Researcher: The target is adenylate kinase from Eubacteriales: MKQRIHILGASGSGTTSIAKNVCSKLDYAHFDSDNYFWENTKEPFTVERNRNECLQLMQTDLTNCDKWVLSGSLSGWGDILIPKFDLVVFVYVPQEIRIERLKLREHERYSDRILLGGGDKYEDSKSFIEWAEAYDSGTRNGRSLSKHKAWLTTVKCPVIEVINYDLDNSVEQVMLAIEK

The starting design is a 75-residue minibinder: HPLVPSAEEFQEWLRDLRRKLKAVSSSDHREAIADKSIKQLAKRFPAPASIEAYKTEAFDLLFLVNAESAQEARN

Folding the sequences together gives this model.
Amino acid sequence: MKQRIHILGASGSGTTSIAKNVCSKLDYAHFDSDNYFWENTKEPFTVERNRNECLQLMQTDLTNCDKWVLSGSLSGWGDILIPKFDLVVFVYVPQEIRIERLKLREHERYSDRILLGGGDKYEDSKSFIEWAEAYDSGTRNGRSLSKHKAWLTTVKCPVIEVINYDLDNSVEQVMLAIEK
Amino acid sequence: HPLVPSAEEFQEWLRDLRRKLKAVSSSDHREAIADKSIKQLAKRFPAPASIEAYKTEAFDLLFLVNAESAQEARN
């Protein structure tokens, strides 16, 4: 049984949903890297110090727990965690499906505010979707398909790719890889 | 004409970016904002070494705003 799993992928690929379902089925702890972007607990810091403090907090939580799934981006600042992983899961969704999922989520979140013709979030949502469309081509700064694939070559544990057409099927694939 | 922003222009860009990043609560939306802001500045001031500085400063600011947002949610 794999005990220390990392799940990554593009926005809209379903990494958090897969992670939560796997943790619920196995009684594993769920950690997300977005929950560690805090603070300035002692004094004003440079970004480099903040990264080190966030990383130290995450390492403490992971060390206090034997069985977990870590979802969310490590963005190169979390590479020191790579030796802890027993399994890495790269979640992919074809761009057309991923964008439709993100558009639905934007509509659920903002409703009429994203509509052309007076919505105060129309331009922000349009820009977000255009950004999300650039993941596969790598025509954006930050995370991209090619950068994620390059990062995966640095991982020493087993790596699986899951194409998340269906949440239940994707969770089953991850469960089978954990049980090997 | 100019290939690099003045110090004042660059600080104004950072202040504007910070304001935009704080206006949303999603890390993914913040990355989209940062990408757009970098591209807009690079269009005006296209020197390659400066573009790398825009990326570095924008993603450093993104980390800071994400950290501030997470602390506020805990309070």

What does the site look like?

Modeller: Every structure and outcome here is computed, not measured. Binder helix 2 lies against target Phe128 and Trp131, with binder Asp28 and Glu31 forming salt bridges to target Arg143. Helix 3 covers target Phe37, Trp38, Val47, Arg51 and Trp77. Both helices touch the target loop carrying Asn141.

Researcher: What is the expected affinity change for Ala32→Gly/Lys39→Arg in the binder?

Modeller: A predicted decrease. In helix 2, Ala32 rests against target Phe128 and Trp131, and Lys39 hydrogen-bonds to the backbone of target Thr139. The candidate has no reliable pose. Glycine may cost packing and helix stability, but its effect can't be separated from arginine's.

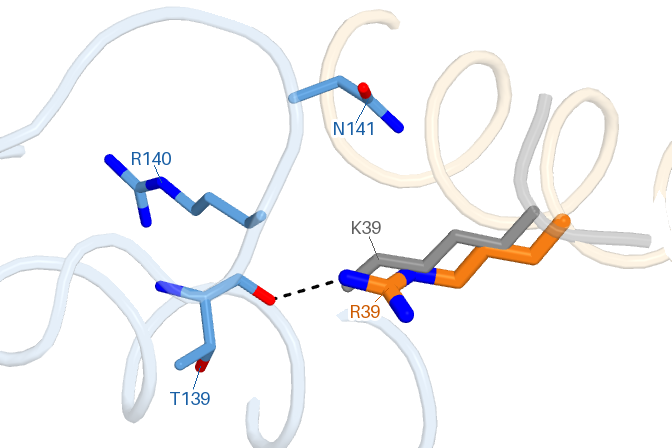
Lys39→Arg beside target Thr139, Arg140 and Asn141, with the old side chain gray, the new one orange and target residues blue. Only one of the repeated predictions is pictured each time, with dashes for its possible hydrogen bonds; the text goes by what most predictions agree on, which may be fewer bonds.

Researcher: How do you rate Glu31→Pro/Asp35→Gly?

Modeller: Very harmful to predicted binding. Both original residues lie against target Trp131, while Glu31 pairs with target Arg143 and Asp35 hydrogen-bonds to target Asn141. The new contacts are uncertain, but proline and glycine remove both carboxylates and tend to destabilize helices.

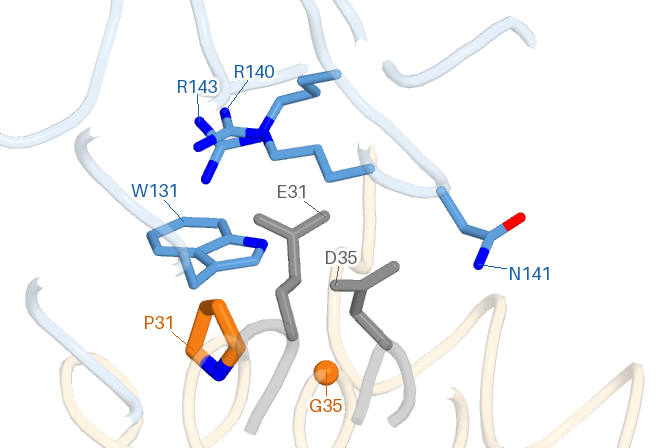
Glu31→Pro/Asp35→Gly laid onto the earlier pose, with target Trp131, Arg140, Asn141 and Arg143.

Researcher: Predict the consequence of His29→Leu/Ala67→Tyr for target engagement.

Modeller: Probably weaker engagement. Binder His29 hydrogen-bonds to target Glu106, which a leucine side chain cannot do. Ala67, in helix 3, fits against target Phe37 and Trp38, where tyrosine may be too bulky. Without a dependable pose, both explanations are tentative.

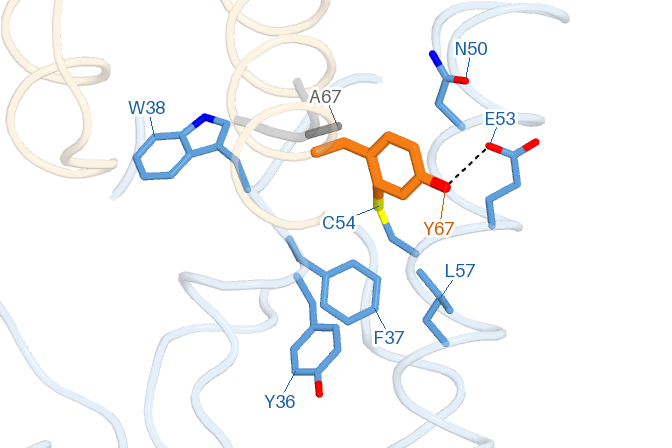
Ala67→Tyr near target Tyr36, Phe37 and Trp38.

Researcher: What affinity change is expected for Glu31→Arg/Asn66→Gln?

Modeller: A large predicted decrease. The candidate can't be placed confidently, but reversing the charge of Glu31 would plausibly turn attraction to target Arg143 into repulsion. Lengthening Asn66 might also disturb its contact with target Phe37.

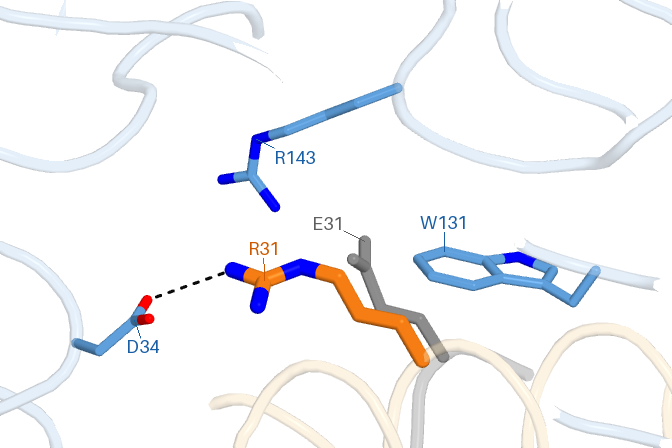
Glu31→Arg with target Asp34, Trp131 and Arg143.

Researcher: Rate Ala32→Ile/Phe59→His/Ala67→Asp for binding.

Modeller: Very harmful, most likely. Both alanines sit against target aromatic rings, and Phe59 lies on target Asn141 and Gly142. No clear pose emerges. Isoleucine may crowd its neighbours, histidine is more polar than phenylalanine, and aspartate could bury a charge beside target Trp38.

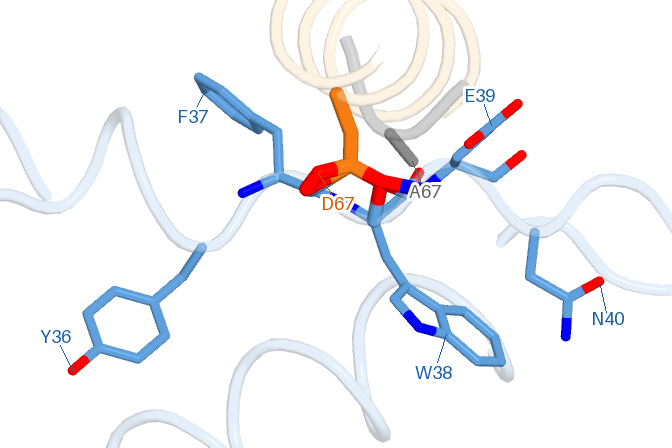
Ala67→Asp near target Phe37, Trp38 and Glu39.

Researcher: What would Lys39→Leu/Ala70→Val do to engagement?

Modeller: Probably weaken it. Leucine cannot replace the lysine's hydrogen bond to target Thr139. Ala70 touches target Phe37, and valine is bulkier and less suited to a helix. Where the new side chains settle is unresolved.

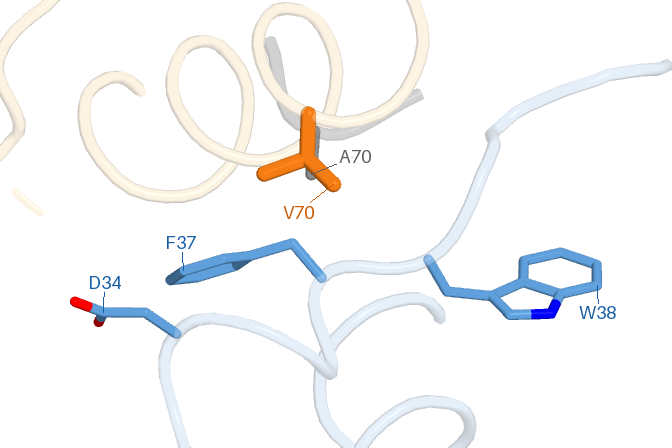
Ala70→Val with target Asp34, Phe37 and Trp38.

Researcher: What is the expected affinity change for Ser27→Arg/Phe63→Met?

Modeller: None to speak of in the prediction, so the starting design remains our reference. Ser27 only grazes target Asp34, whereas arginine forms a salt bridge with it. Phe63 contacts target Phe37, Val47, Arg51 and Trp77, whereas methionine finds no consistent partner. A gain and a loss may be cancelling.

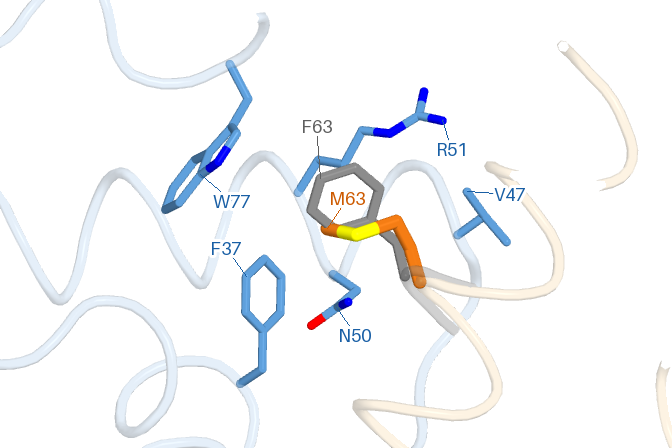
Phe63→Met with target Phe37, Val47, Arg51 and Trp77.

Researcher: How do you rate Phe59→Tyr/Asp60→Trp?

Modeller: Highly beneficial to predicted binding, and this becomes the reference. In helix 3, Asp60 touches target Val47 and pairs with Arg51. Tryptophan gives up that salt bridge to lie against target Arg51, Cys54, Leu55 and Trp77. Tyr59 keeps the contact with target Gly142 and reaches Ser75.

The pose shifts, moving binder Phe63 off target Phe37 and onto Ser33 and Tyr36. Covering a largely hydrophobic patch with an indole ring plausibly outweighs a charge pair, though the two mutations share the credit.

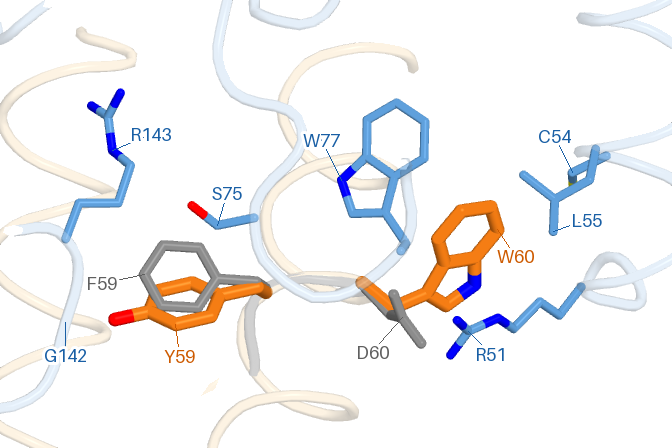
Phe59→Tyr/Asp60→Trp, the old binder laid onto the new pose, with target Arg51, Cys54, Leu55, Ser75 and Trp77.

Researcher: Predict engagement for His29→Val/Phe63→Met/Arg74→Trp.

Modeller: Probably much weaker. In the reference, His29 hydrogen-bonds to target Glu106, Arg74 leans on target Phe37, and Phe63 nestles among target Ser33, Tyr36, Trp38, Met58 and Trp77. The candidate's placement is uncertain. Methionine is tolerated earlier alongside Ser27→Arg, so either the ring matters more in this pose or the other mutations do the damage.

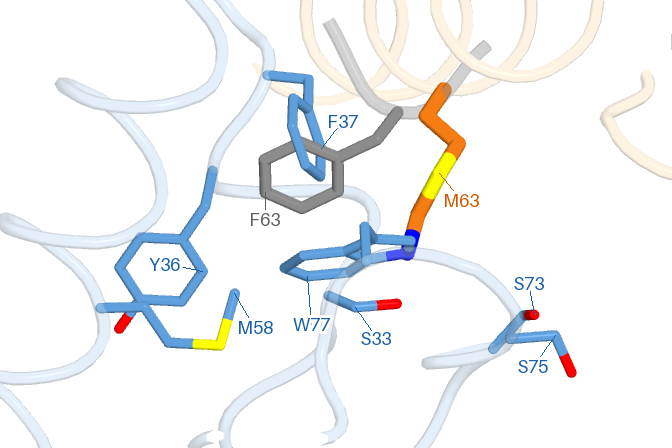
Phe63→Met near target Ser33, Tyr36, Met58 and Trp77.

Researcher: What affinity change do you expect from Trp60→Asp/Phe63→Leu?

Modeller: A large predicted decrease. The binder shifts, and Asp60 touches only target Val47, leaving the patch that tryptophan covers. Leu63 meets target Phe37 and Arg51 instead of the pocket around Tyr36 and Trp77. The two rings may together hold helix 3 in place.

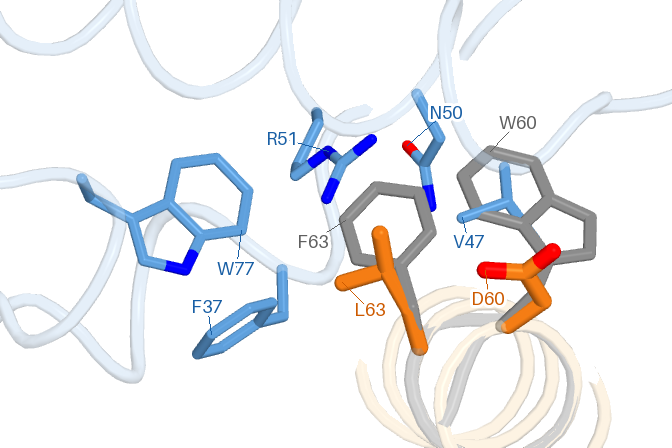
Trp60→Asp/Phe63→Leu, the old binder laid onto the new pose, with target Phe37, Val47, Arg51 and Trp77.

Researcher: Rate Ala32→Asn/Ala67→Pro for binding.

Modeller: Very harmful, most likely. Ala32 sits against target Trp131 and Ala67 against target Trp38. There is no trustworthy new pose, but asparagine brings a larger, polar group to a close contact, and proline could kink helix 3.

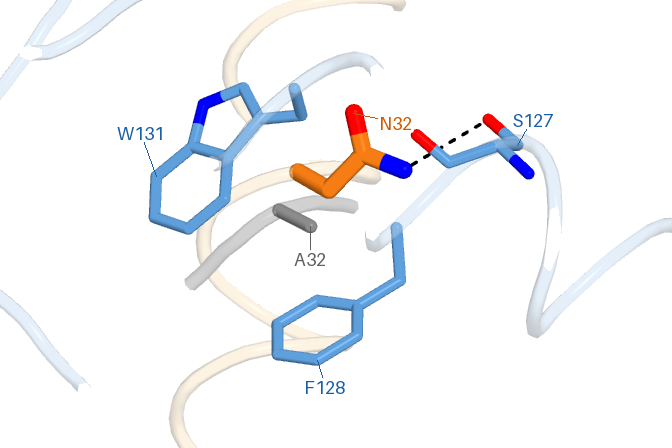
Ala32→Asn with target Ser127, Phe128 and Trp131.

Researcher: What would Arg18→Val/Glu31→Lys/Leu64→Ile do to engagement?

Modeller: Probably weaken it greatly. Arg18, in helix 1, just brushes target Val47, and Leu64 contacts target Phe45 and Val47. The replacements can't be located reliably. A positive charge again replaces Glu31 opposite target Arg143, making repulsion a reasonable suspect.

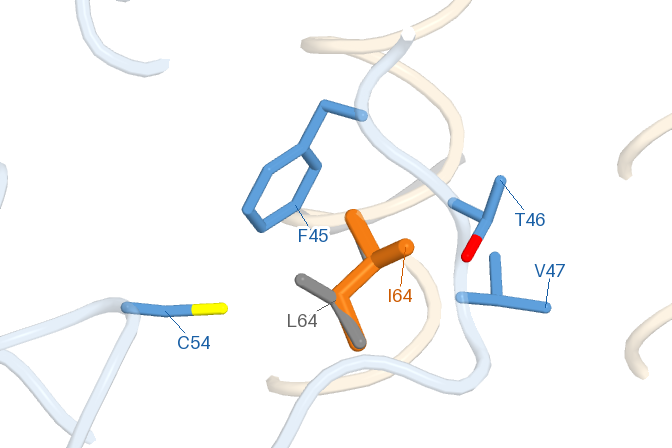
Leu64→Ile laid onto the earlier pose, with target Phe45, Thr46 and Val47.

Researcher: What is the expected affinity change for Trp60→Asp/Arg74→Lys?

Modeller: A large predicted decrease. Asp60 regains its salt bridge to target Arg51, but the contacts with target Cys54, Leu55 and Trp77 go, and the pose moves. Lys74 also lacks arginine's contact with target Phe37. Both candidates that remove Trp60 fall far behind, suggesting that this patch favors bulk over charge pairing.

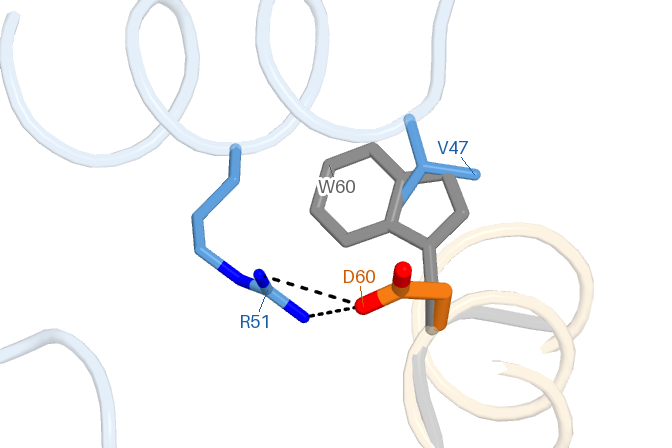
Trp60→Asp, the old binder laid onto the new pose, with target Val47 and Arg51.

Researcher: How do you rate Ser25→Asp/Ser50→Ala/Lys55→Ile?

Modeller: Beneficial to binding, most likely, and all three join the reference. Loop residue 25 goes from no regular contact to grazing target Tyr110. Residue 50 has no steady partner either way, and Ile55 touches target Asn141 more lightly than lysine does. Binder Asp35 gains a hydrogen bond to target Trp131 and loses one to the backbone of target Asn141. These contacts don't clearly explain the gain, though alanine may stabilize helix 3.

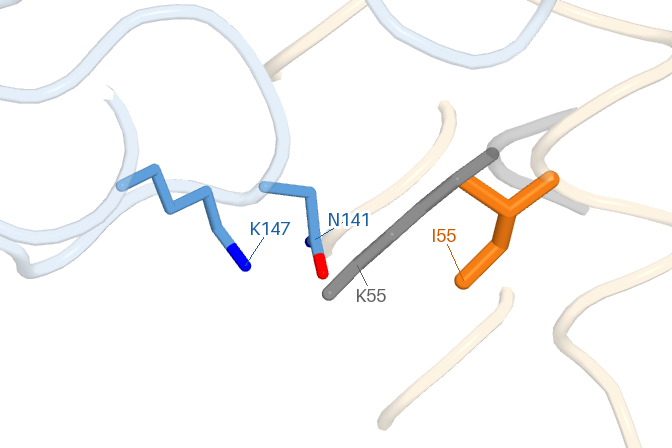
Lys55→Ile with target Asn141 and Lys147.

Researcher: Predict engagement for the binder mutations Phe45→His/Ile55→Lys/Ala58→Gly.

Modeller: Probably much weaker. Positions 45 and 58 have no lasting target contact before or after, and either residue at 55 only skims target Asn141. Yet the pose shifts, breaking binder Ser26's hydrogen bond to target Arg109 and binder Asp28's salt bridge to target Arg105. The effect seems indirect, perhaps through the binder's own packing.

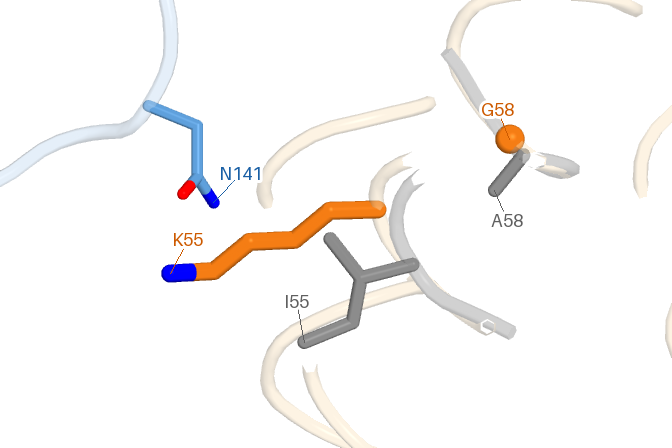
Ile55→Lys/Ala58→Gly, the old binder laid onto the new pose, with target Asn141.

Researcher: What affinity change is expected for Ile55→Lys/Ser69→Ala?

Modeller: A large predicted decrease. Residue 55 still only brushes target Asn141, and residue 69 has no steady partner in either form. The binder again shifts and loses those links to target Arg105 and Arg109. The shared mutation suggests that Ile55 helps set the pose, although it is never changed alone.

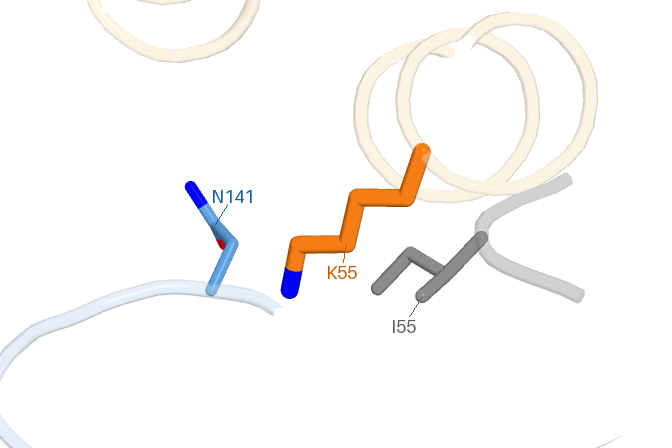
Ile55→Lys beside target Asn141.

Researcher: Rate Leu64→Ile/Glu68→Arg for binding.

Modeller: Neutral, most likely, so the reference stays. Both helix 3 positions keep their contact with target Phe45, though residue 68 loses target Val47. This area seems tolerant of changes in shape and charge, which also makes Leu64→Ile a less likely culprit in the earlier triple mutation.

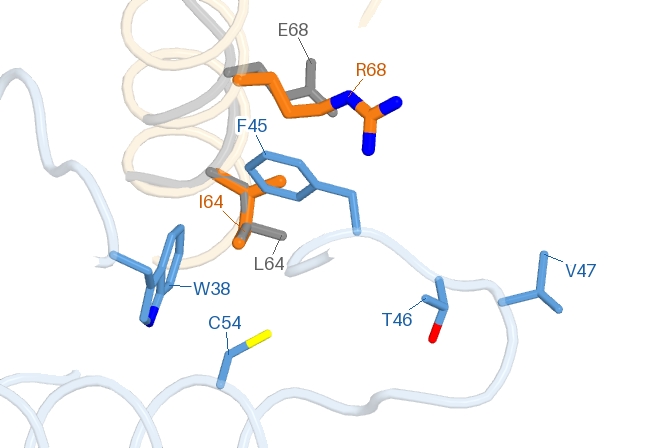
Leu64→Ile/Glu68→Arg near target Trp38, Phe45 and Val47.

Researcher: Predict the consequence of Glu31→Ile/Tyr59→Glu.

Modeller: Probably much weaker engagement. Tyr59 lies against target Ser75, Asn141 and Gly142, hydrogen-bonding to the Gly142 backbone, and glutamate lacks its ring and reach. Isoleucine cannot keep Glu31's salt bridge to target Arg143. With no convincing pose for the candidate, either loss could be responsible.

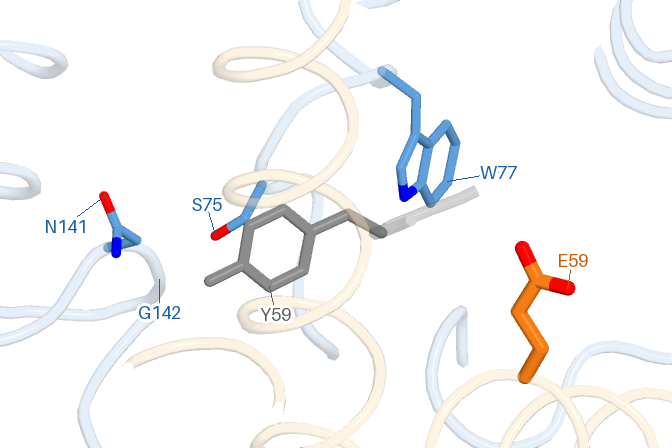
Tyr59→Glu laid onto the earlier pose, with target Ser75, Trp77, Asn141 and Gly142.

Researcher: Which design is best overall?

Modeller: The one carrying Ser25→Asp/Ser50→Ala/Lys55→Ile/Phe59→Tyr/Asp60→Trp. It is predicted to bind far better than the start, with a confidently modelled interface.

Its sequence is: HPLVPSAEEFQEWLRDLRRKLKAVDSSDHREAIADKSIKQLAKRFPAPAAIEAYITEAYWLLFLVNAESAQEARN

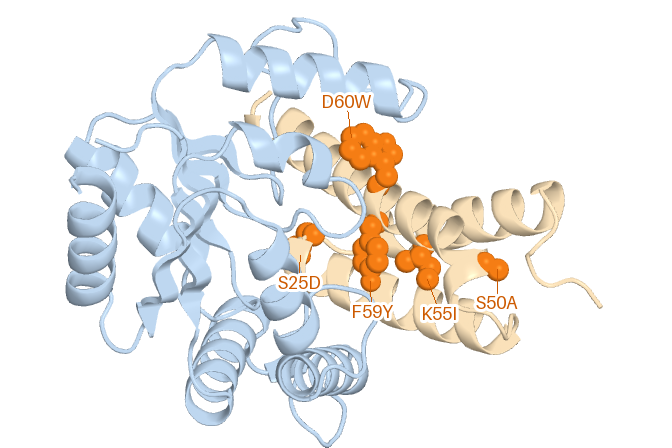
The whole final complex, with the target pale blue, the binder pale orange and side chains that differ from the start as orange spheres.

Researcher: What does this target want from a binder?

Modeller: The predictions favor three aromatic side chains on helix 3. Trp60 covers target Arg51, Cys54, Leu55 and Trp77, Tyr59 reaches target Ser75 and Gly142, and Phe63 sits among target Tyr36, Trp38 and Trp77.

On helix 2, they favor matching polar groups: acidic Glu31 opposite target Arg143, Asp28 opposite target Arg105, and hydrogen bonds from His29 to target Glu106 and from Asp35 to target Trp131. Alanine appears to suit binder positions 32 and 67, close against target rings. Isoleucine seems preferable to lysine at 55 despite little direct contact, while 64 and 68 allow some variation.

Because the mutations come in groups, these individual preferences are inferences. The predictions argue against losing the acid at 31, removing the rings at 59, 60 or 63, enlarging the two close-packed alanines, and putting proline or glycine into the contacting helices.